Target, T9SS type A sorting domain-containing protein from bacteria: MPTEYKLEQNYPNPFNPSTIISYQLPKAGNVTLKVFDVLGREVATLVDEFRTAGSYEVEFNPASSIKNPASGIYFYQLKAGEFVETKKMLLLK

Starting nanobody, numbered sequentially along the chain: QVQLVESGGGLVQVGGSLRLSCVVSGSASSLLLMGWYRQAPGKRREMVADIWIAGNANYAGSVKGRFTISRDNAKKTSYLQMNNVKPEDTGVYYCRLMDEDDYWGQGTQVTVSS

Predicted structure:
């Protein structure tokens, strides 16, 4: 069981066409994991639900939510209770 | 080469206001996402607010309605206006800049007293 919140760097990074984002929750609660472009626009919601304590992985494939996704930097942000963390990832098509 | 310098921290009474500033110095920064984080004694560093270069902002639930983040892109500066402060707001406040790289300031102490 995780003892702390954690948002991990995606793997692979750079990625093509998809990547895995991993995170940990030490206690249950509502969780969101969202992806933003370099203009700060939300381009995907990967998680938006109640989750119990544990370790999680979610796949991000930009083609599933973005029409003709461009190569470049994207940001992903985990919110779980008061925990908020943002990391960046690089799509290289 | 890029430096983030916070200012405006100090002692403030419960219910009072304080304004923090963070100036980015150095060349060639894109200033994509500027933010404020805080760390209270014995706790993890947590996000307070962030603001994208286009001006859209996000807030932690604990500060929504009381704190306002803003930025002046010409001055390469972000501001955190802290209103109606509570004892829980005590901590070291860190400025963050995330673009192609991830930069942090050295922090400024905010202490809320009764």
């Amino acid at each position: 069981m995780p003892t702390e919140y954690k948002l991990e760097q995606n793997y692979p990074n750079p990625f093509n066409p998809s990547t895995i984002i991993s995170y940990q929750l030490p206690k249950a609660g509502n969780v969101t994991l969202k992806v933003f472009d370099v203009l700060g626009r939300e381009v995907a919601t990967l998680v938006d639900e109640f989750r119990t304590a544990g370790s999680y992985e979610v796949e991000f494939n930009p083609a599933s939510s973005i029409k003709n996704p461009a190569s470049g930097i994207y940001f992903y942000q985990l919110k779980a209770g008061e925990f908020v963390e943002t990391k960046k990832m690089l799509l290289l098509k | 080469q890029v430096q983030l310098v916070e200012s405006g921290g100090g002692l403030v009474q419960v219910g009072g206001s304080l304004r923090l500033s963070c100036v980015v110095s150095g060349s060639a920064s894109s200033l994509l996402l500027m933010g404020w984080y805080r760390q209270a004694p014995g706790k993890r560093r947590e996000m307070v607010a962030d603001i994208w270069i286009a001006g859209n902002a996000n807030y932690a639930g604990s500060v929504k309605g009381r704190f306002t983040i803003s930025r002046d892109n010409a001055k390469k500066t972000s501001y955190l206006q802290m209103n109606n402060v509570k004892p829980e707001d005590t901590g070291v406040y860190y400025c963050r800049l995330m673009d192609e790289d991830d930069y942090w300031g050295q922090g400024t102490q905010v202490t809320v007293s009764s």

All structures and binding outcomes here were computed, and none was measured.

## Trial 1: positions 32 and 33

The replacements were L to M at position 32 and L to A at position 33, both in CDR1. The starting design, serving as parent, had no reliable pose, so neither leucine had known contacts. With both made, predicted binding went down. The variant had no reliable pose either, leaving the drop unexplained, and the parent stayed.

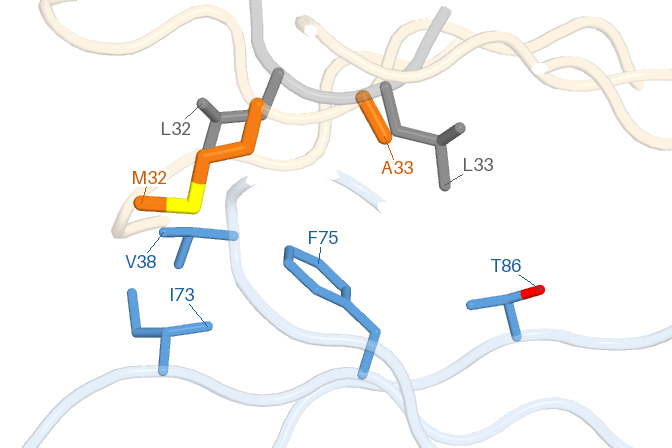
L to M at position 32 and L to A at position 33 near target V38, I73, F75 and T86, with old side chains gray, new ones orange and target residues blue. Dashes in these pictures mark polar contacts in a single prediction; the text follows the consensus of the predictions, so the two can differ.

## Trial 2: position 56

N to Q at position 56 lengthened a CDR2 side chain whose contacts were likewise unknown. With the parent as the baseline, predicted affinity stayed about level. The binder still had no settled placement, and the replacement was dropped.

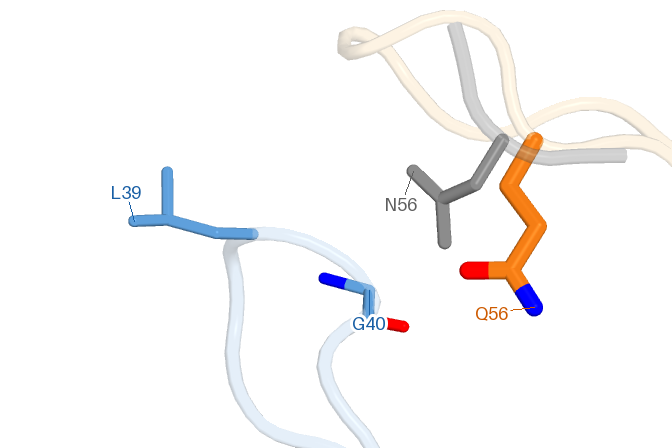
N to Q at position 56, with target L39 and G40.

## Trial 3: position 98

M to L at position 98, in CDR3, exchanged a flexible side chain with no assignable contacts for a branched one. Carrying it, the binder formed a far stronger predicted interaction than the parent did. A credible pose emerged, with L98 against the target's strand residues F75, T86, K87 and K88. Leucine probably fitted well between the aromatic ring and the aliphatic parts of its neighbors. This variant became the parent.

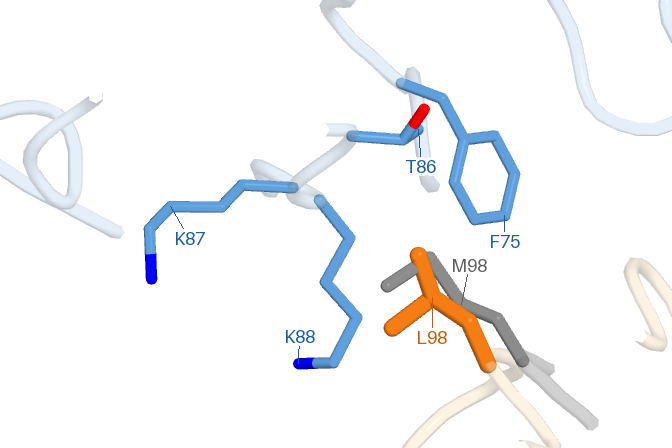
M to L at position 98, with target F75, T86, K87 and K88.

## Trial 4: position 99

The replacement was D to S at position 99, where the CDR3 aspartate had only grazed target F75 and K88. For this variant, predicted affinity rose. Serine lay lightly against the same residues and target I73. The contacts explained little, though a small, neutral side chain may have been easier to accommodate at this largely hydrophobic edge. S99 was carried forward.

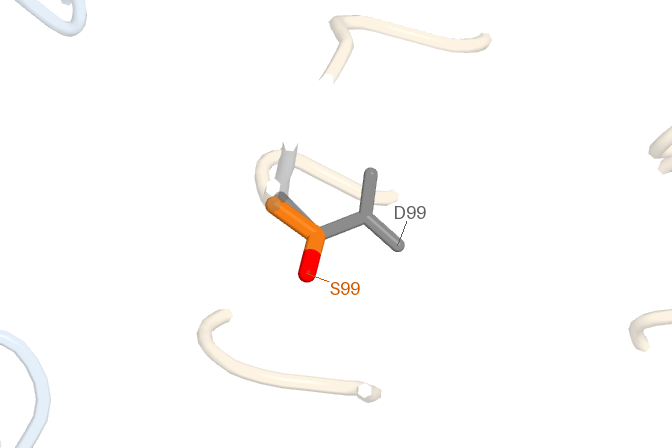
D to S at position 99, with no target residue close enough to be drawn.

## Trial 5: position 52

W to E at position 52 replaced a CDR2 tryptophan that rested on target F36, G40 and F75. Introducing it brought a steep decline in predicted binding. The pose became unreliable, probably because a charged carboxylate could not substitute for a broad ring on this nonpolar surface. W52 stayed.

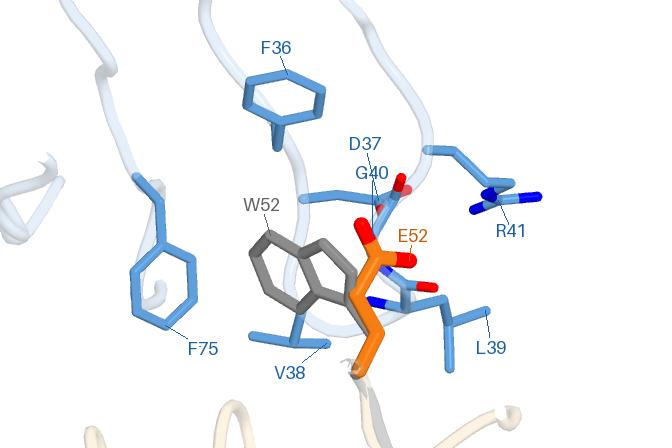
W to E at position 52, with the variant laid onto the earlier design's pose beside target F36, D37 to R41 and F75.

## Trial 6: position 101

D to E at position 101 extended a CDR3 acid that had marginal contact with target K88. Following the replacement, the modelled complex was about equally stable. Glutamate met K88 just as lightly, so the extra reach apparently added nothing. The parent kept D101.

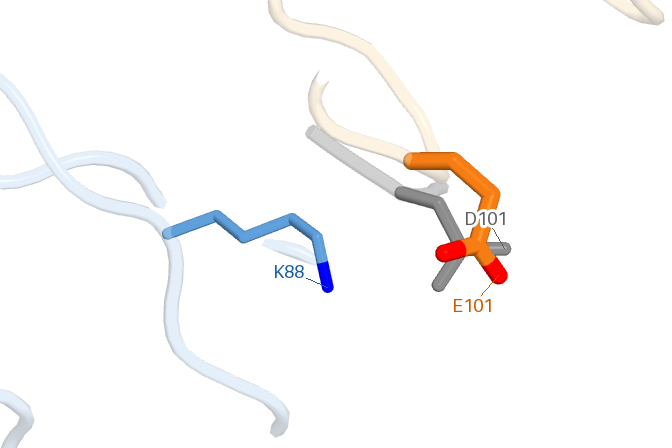
D to E at position 101, with target K88.

## Trial 7: position 56

N to Q at position 56 was tried again, now in a parent whose asparagine brushed the target loop at L39 and G40. When it was made, predicted binding went down. Glutamine did form a hydrogen bond to the backbone of target L39, but that may not have repaid the cost of ordering a longer polar side chain. It was not kept.

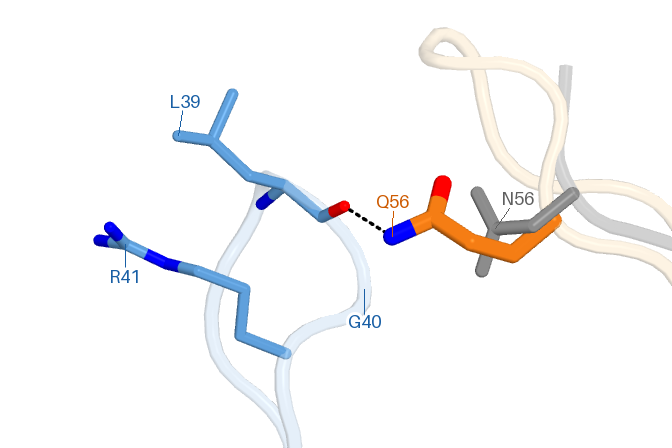
N to Q at position 56, with target L39, G40 and R41.

## Trial 8: position 98

L to F at position 98 enlarged the residue seated on target F75, T86, K87 and K88. Against the parent baseline, it lowered predicted affinity sharply.

Phenylalanine reached the same residues, and contacts appeared elsewhere: binder L32 met target L39, binder D50 hydrogen-bonded to target Q77, and the backbone of binder S99 to target K88. However, binder R96 lost its hydrogen bond to the backbone of target T86. The ring may have been too bulky, shifting the binder on the strand. L98 stayed.

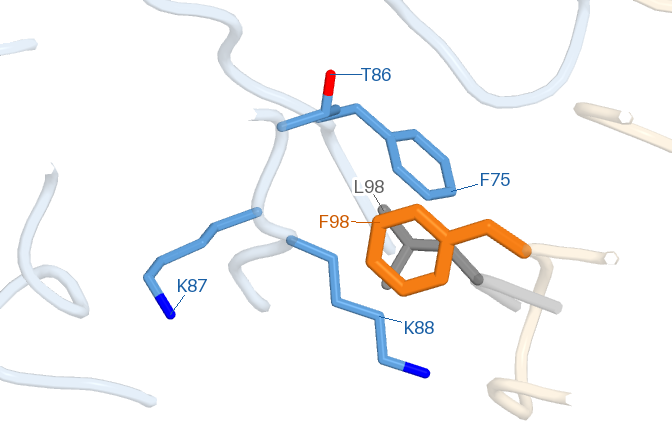
L to F at position 98, with target F75, T86, K87 and K88.

## Trial 9: position 52

W to I at position 52 put an aliphatic side chain in place of the ring covering target F36, G40 and F75. Carrying it, the binder formed a much weaker predicted interaction. No dependable pose remained. Together with the glutamate result, this suggested that the patch needed a flat aromatic face and that hydrophobicity alone was insufficient. The parent was unchanged.

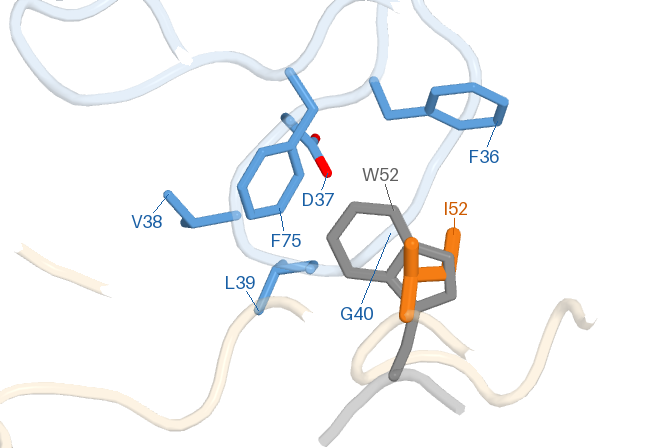
W to I at position 52, with target F36 to G40 and F75.

## Trial 10: positions 56 and 99

N to V at position 56 came with S to W at position 99. The asparagine had skimmed target L39 and G40, and the serine target I73, F75 and K88. For the double variant, predicted affinity fell steeply. The binder lost its defined placement. Tryptophan may have crowded the interface, but this trial could not separate the replacements, and neither was carried forward.

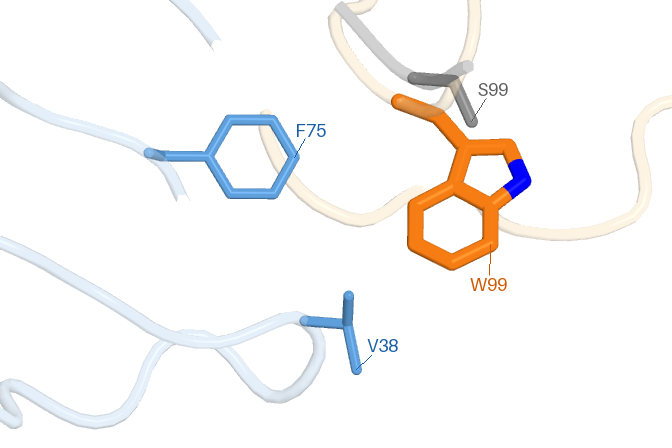
S to W at position 99, with target V38 and F75.

## Trial 11: position 99

S to L at position 99 was made alone, again replacing the serine in faint contact with target I73, F75 and K88. Introducing it gave a large decline in predicted binding, and the pose was lost. Serine had now fared better than aspartate and leucine, suggesting little tolerance for larger side chains here despite the hydrophobic neighbors. S99 stayed.

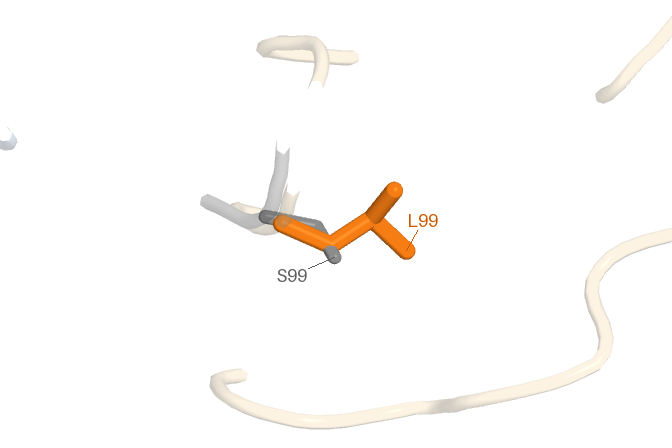
S to L at position 99, with no target residue near enough to be shown.

## Trial 12: positions 54 and 96

A to V at position 54, in CDR2, was paired with R to S at position 96, in CDR3. The alanine had just reached target L39, while the arginine made a salt bridge with target E85 and a hydrogen bond to the backbone of T86. Following these replacements, the modelled complex was less stable.

V54 settled against target L39, but S96 held no lasting contact, and binder L98 lost its packing against target F75, T86 and K87. Binder L33 gained contact with target F75, and hydrogen bonds formed from binder D50 to target T86 and from the backbone of binder S99 to target K88. Losing the arginine plausibly loosened CDR3, although neither replacement was isolated. Both were dropped.

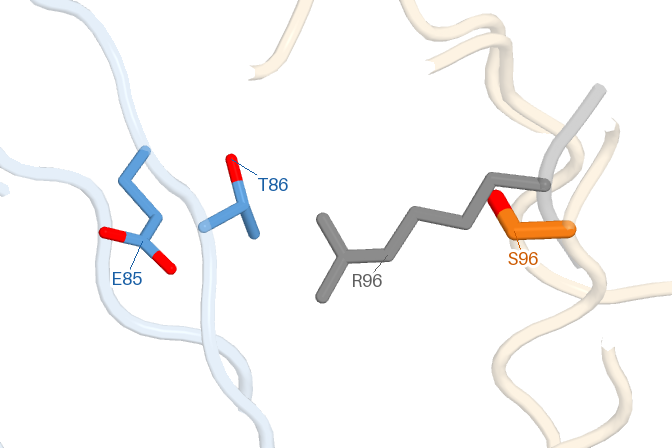
R to S at position 96, with target E85 and T86.

## Trial 13: positions 32 and 33

L to M at position 32 and L to A at position 33 were repeated on the current parent, where L32 lay against target V38 and F75 and L33 grazed target T86. With both made, predicted binding went far down. No reliable pose survived. The pair probably disturbed CDR1's hydrophobic fit, though the responsibility of each was unknown. Both leucines stayed.

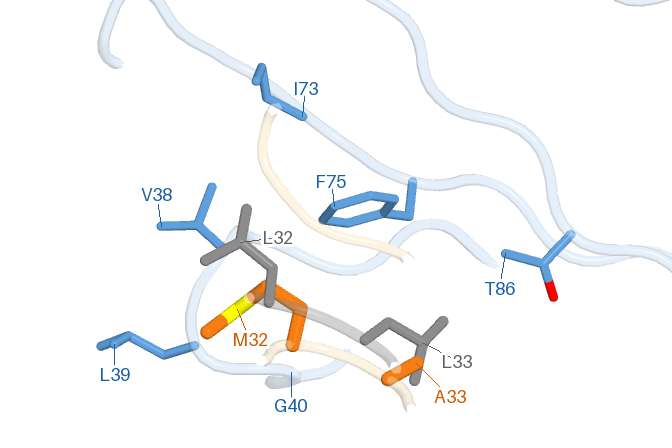
L to M at position 32 and L to A at position 33, with target V38, L39, G40, I73, F75 and T86.

## Trial 14: position 98

L to A at position 98 shortened the side chain in contact with target F75, T86, K87 and K88. Taking the parent as the baseline, it greatly lowered predicted affinity. The pose became uncertain, presumably because a methyl group could not fill the space leucine had occupied. Alanine was not kept.

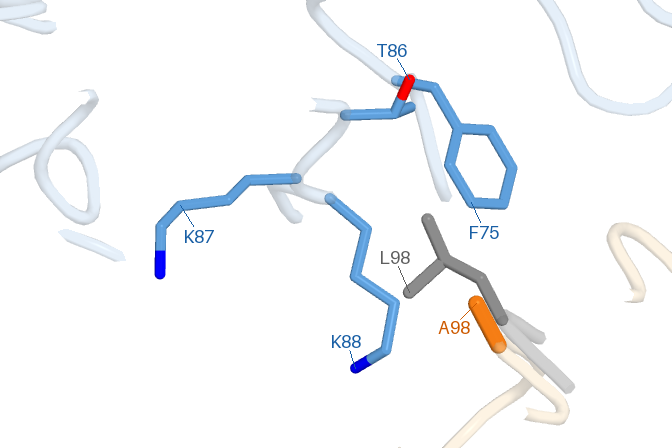
L to A at position 98, with target F75, T86, K87 and K88.

## Trial 15: position 98

L to R at position 98 replaced the same leucine, between target F75 and T86 to K88, with a long, charged residue. Carrying it, the binder formed a far weaker predicted interaction and had no dependable pose. A positive charge probably suited neither the target's aromatic ring nor its lysines. L98 stayed.

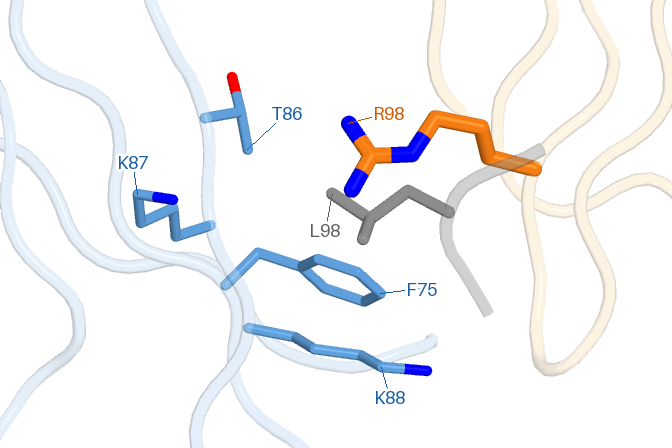
L to R at position 98, with target F75, T86, K87 and K88.

## Trial 16: position 96

R to N at position 96 replaced the arginine that engaged target E85 and the backbone of T86. For this variant, predicted affinity fell sharply. The pose was lost, probably because asparagine lacked both the reach and the charge for those interactions. This single replacement supported the suspicion about the arginine in trial 12, and R96 stayed.

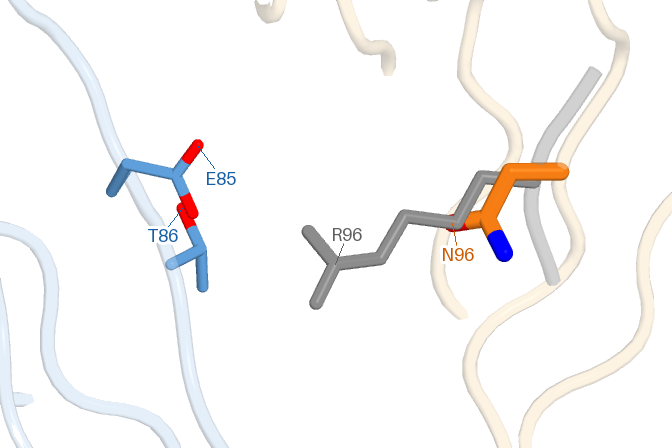
R to N at position 96, with target E85 and T86.

## Trial 17: positions 52 and 54

W to F at position 52 came with A to S at position 54. The tryptophan had covered target F36, G40 and F75, and the alanine had lightly met target L39. Introducing the pair gave an improvement in predicted binding.

F52 kept the tryptophan's contacts and added target L39, while S54 lay against L39 and hydrogen-bonded to its backbone, as binder N56 now did too. Binder L32 gained target I73 and binder L33 gained target F75, whereas binder E100 lost its packing against I73. A smaller ring and a new hydroxyl may have let CDR2 sit closer to the loop, but the credit could not be divided. Both were carried forward.

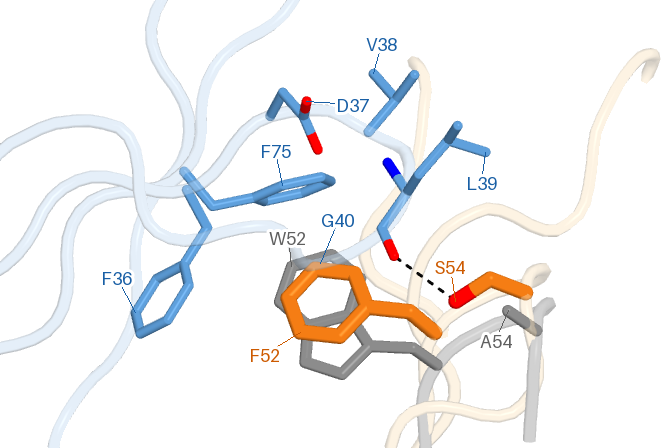
W to F at position 52 and A to S at position 54, with target F36 to G40 and F75.

## Trial 18: position 56

N to V at position 56 replaced the asparagine now hydrogen-bonded to the backbone of target L39. Following the replacement, the modelled complex was more stable. Valine gave up that bond and only brushed target L39 and G40, so the contacts did not explain the gain. A compact nonpolar residue may have suited the loop's edge. The result also pointed toward tryptophan as the problem in trial 10, although the parents differed. V56 was kept.

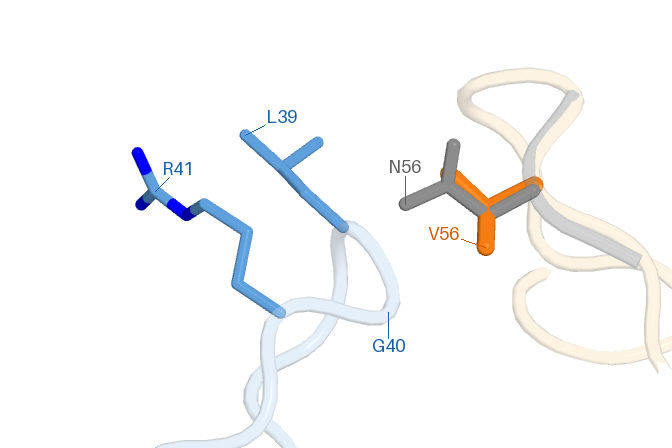
N to V at position 56, with target L39, G40 and R41.

## What the target wants

The best design came from trial 18: QVQLVESGGGLVQVGGSLRLSCVVSGSASSLLLMGWYRQAPGKRREMVADIFISGVANYAGSVKGRFTISRDNAKKTSYLQMNNVKPEDTGVYYCRLLSEDDYWGQGTQVTVSS

It carried F52, S54, V56, L98 and S99, had a confidently modelled interface, and was predicted to bind far better than the start.

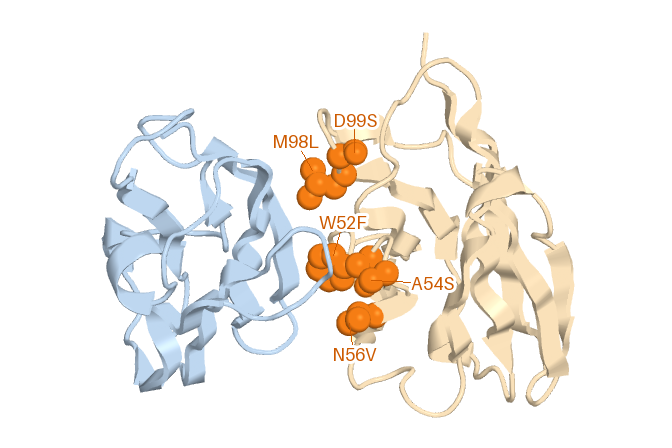
The whole final complex, with the target pale blue, the binder pale orange and side chains that differ from the start as orange spheres.

The predictions favored a hydrophobic cluster around target F75, formed by binder L32, L33, F52 and L98. Position 98 was particularly selective, preferring leucine to methionine, phenylalanine, alanine and arginine. Position 52 called for an aromatic ring over target F36 and the L39 to G40 loop, with serine at 54 bonding to that loop's backbone and valine at 56 alongside.

Along the target's E85 to K88 stretch, the predictions favored arginine at binder position 96, for its salt bridge and backbone hydrogen bond, and a small serine at 99. The backbone of binder E100 also hydrogen-bonded to target K88, while either acid served at 101. In the framework, binder R44 and M47 lay against target F83 and V84 respectively, and binder E46 sat near the like-charged target E82, but none of these was varied.

The predictions argued against bulk at 99, charge at 52 or 98, a nonaromatic residue at 52, a short side chain at 96, and replacing the CDR1 leucines together. They also cautioned against choosing a residue for an added hydrogen bond alone, since at position 56 modelled binding weakened when one was gained and strengthened when one was lost.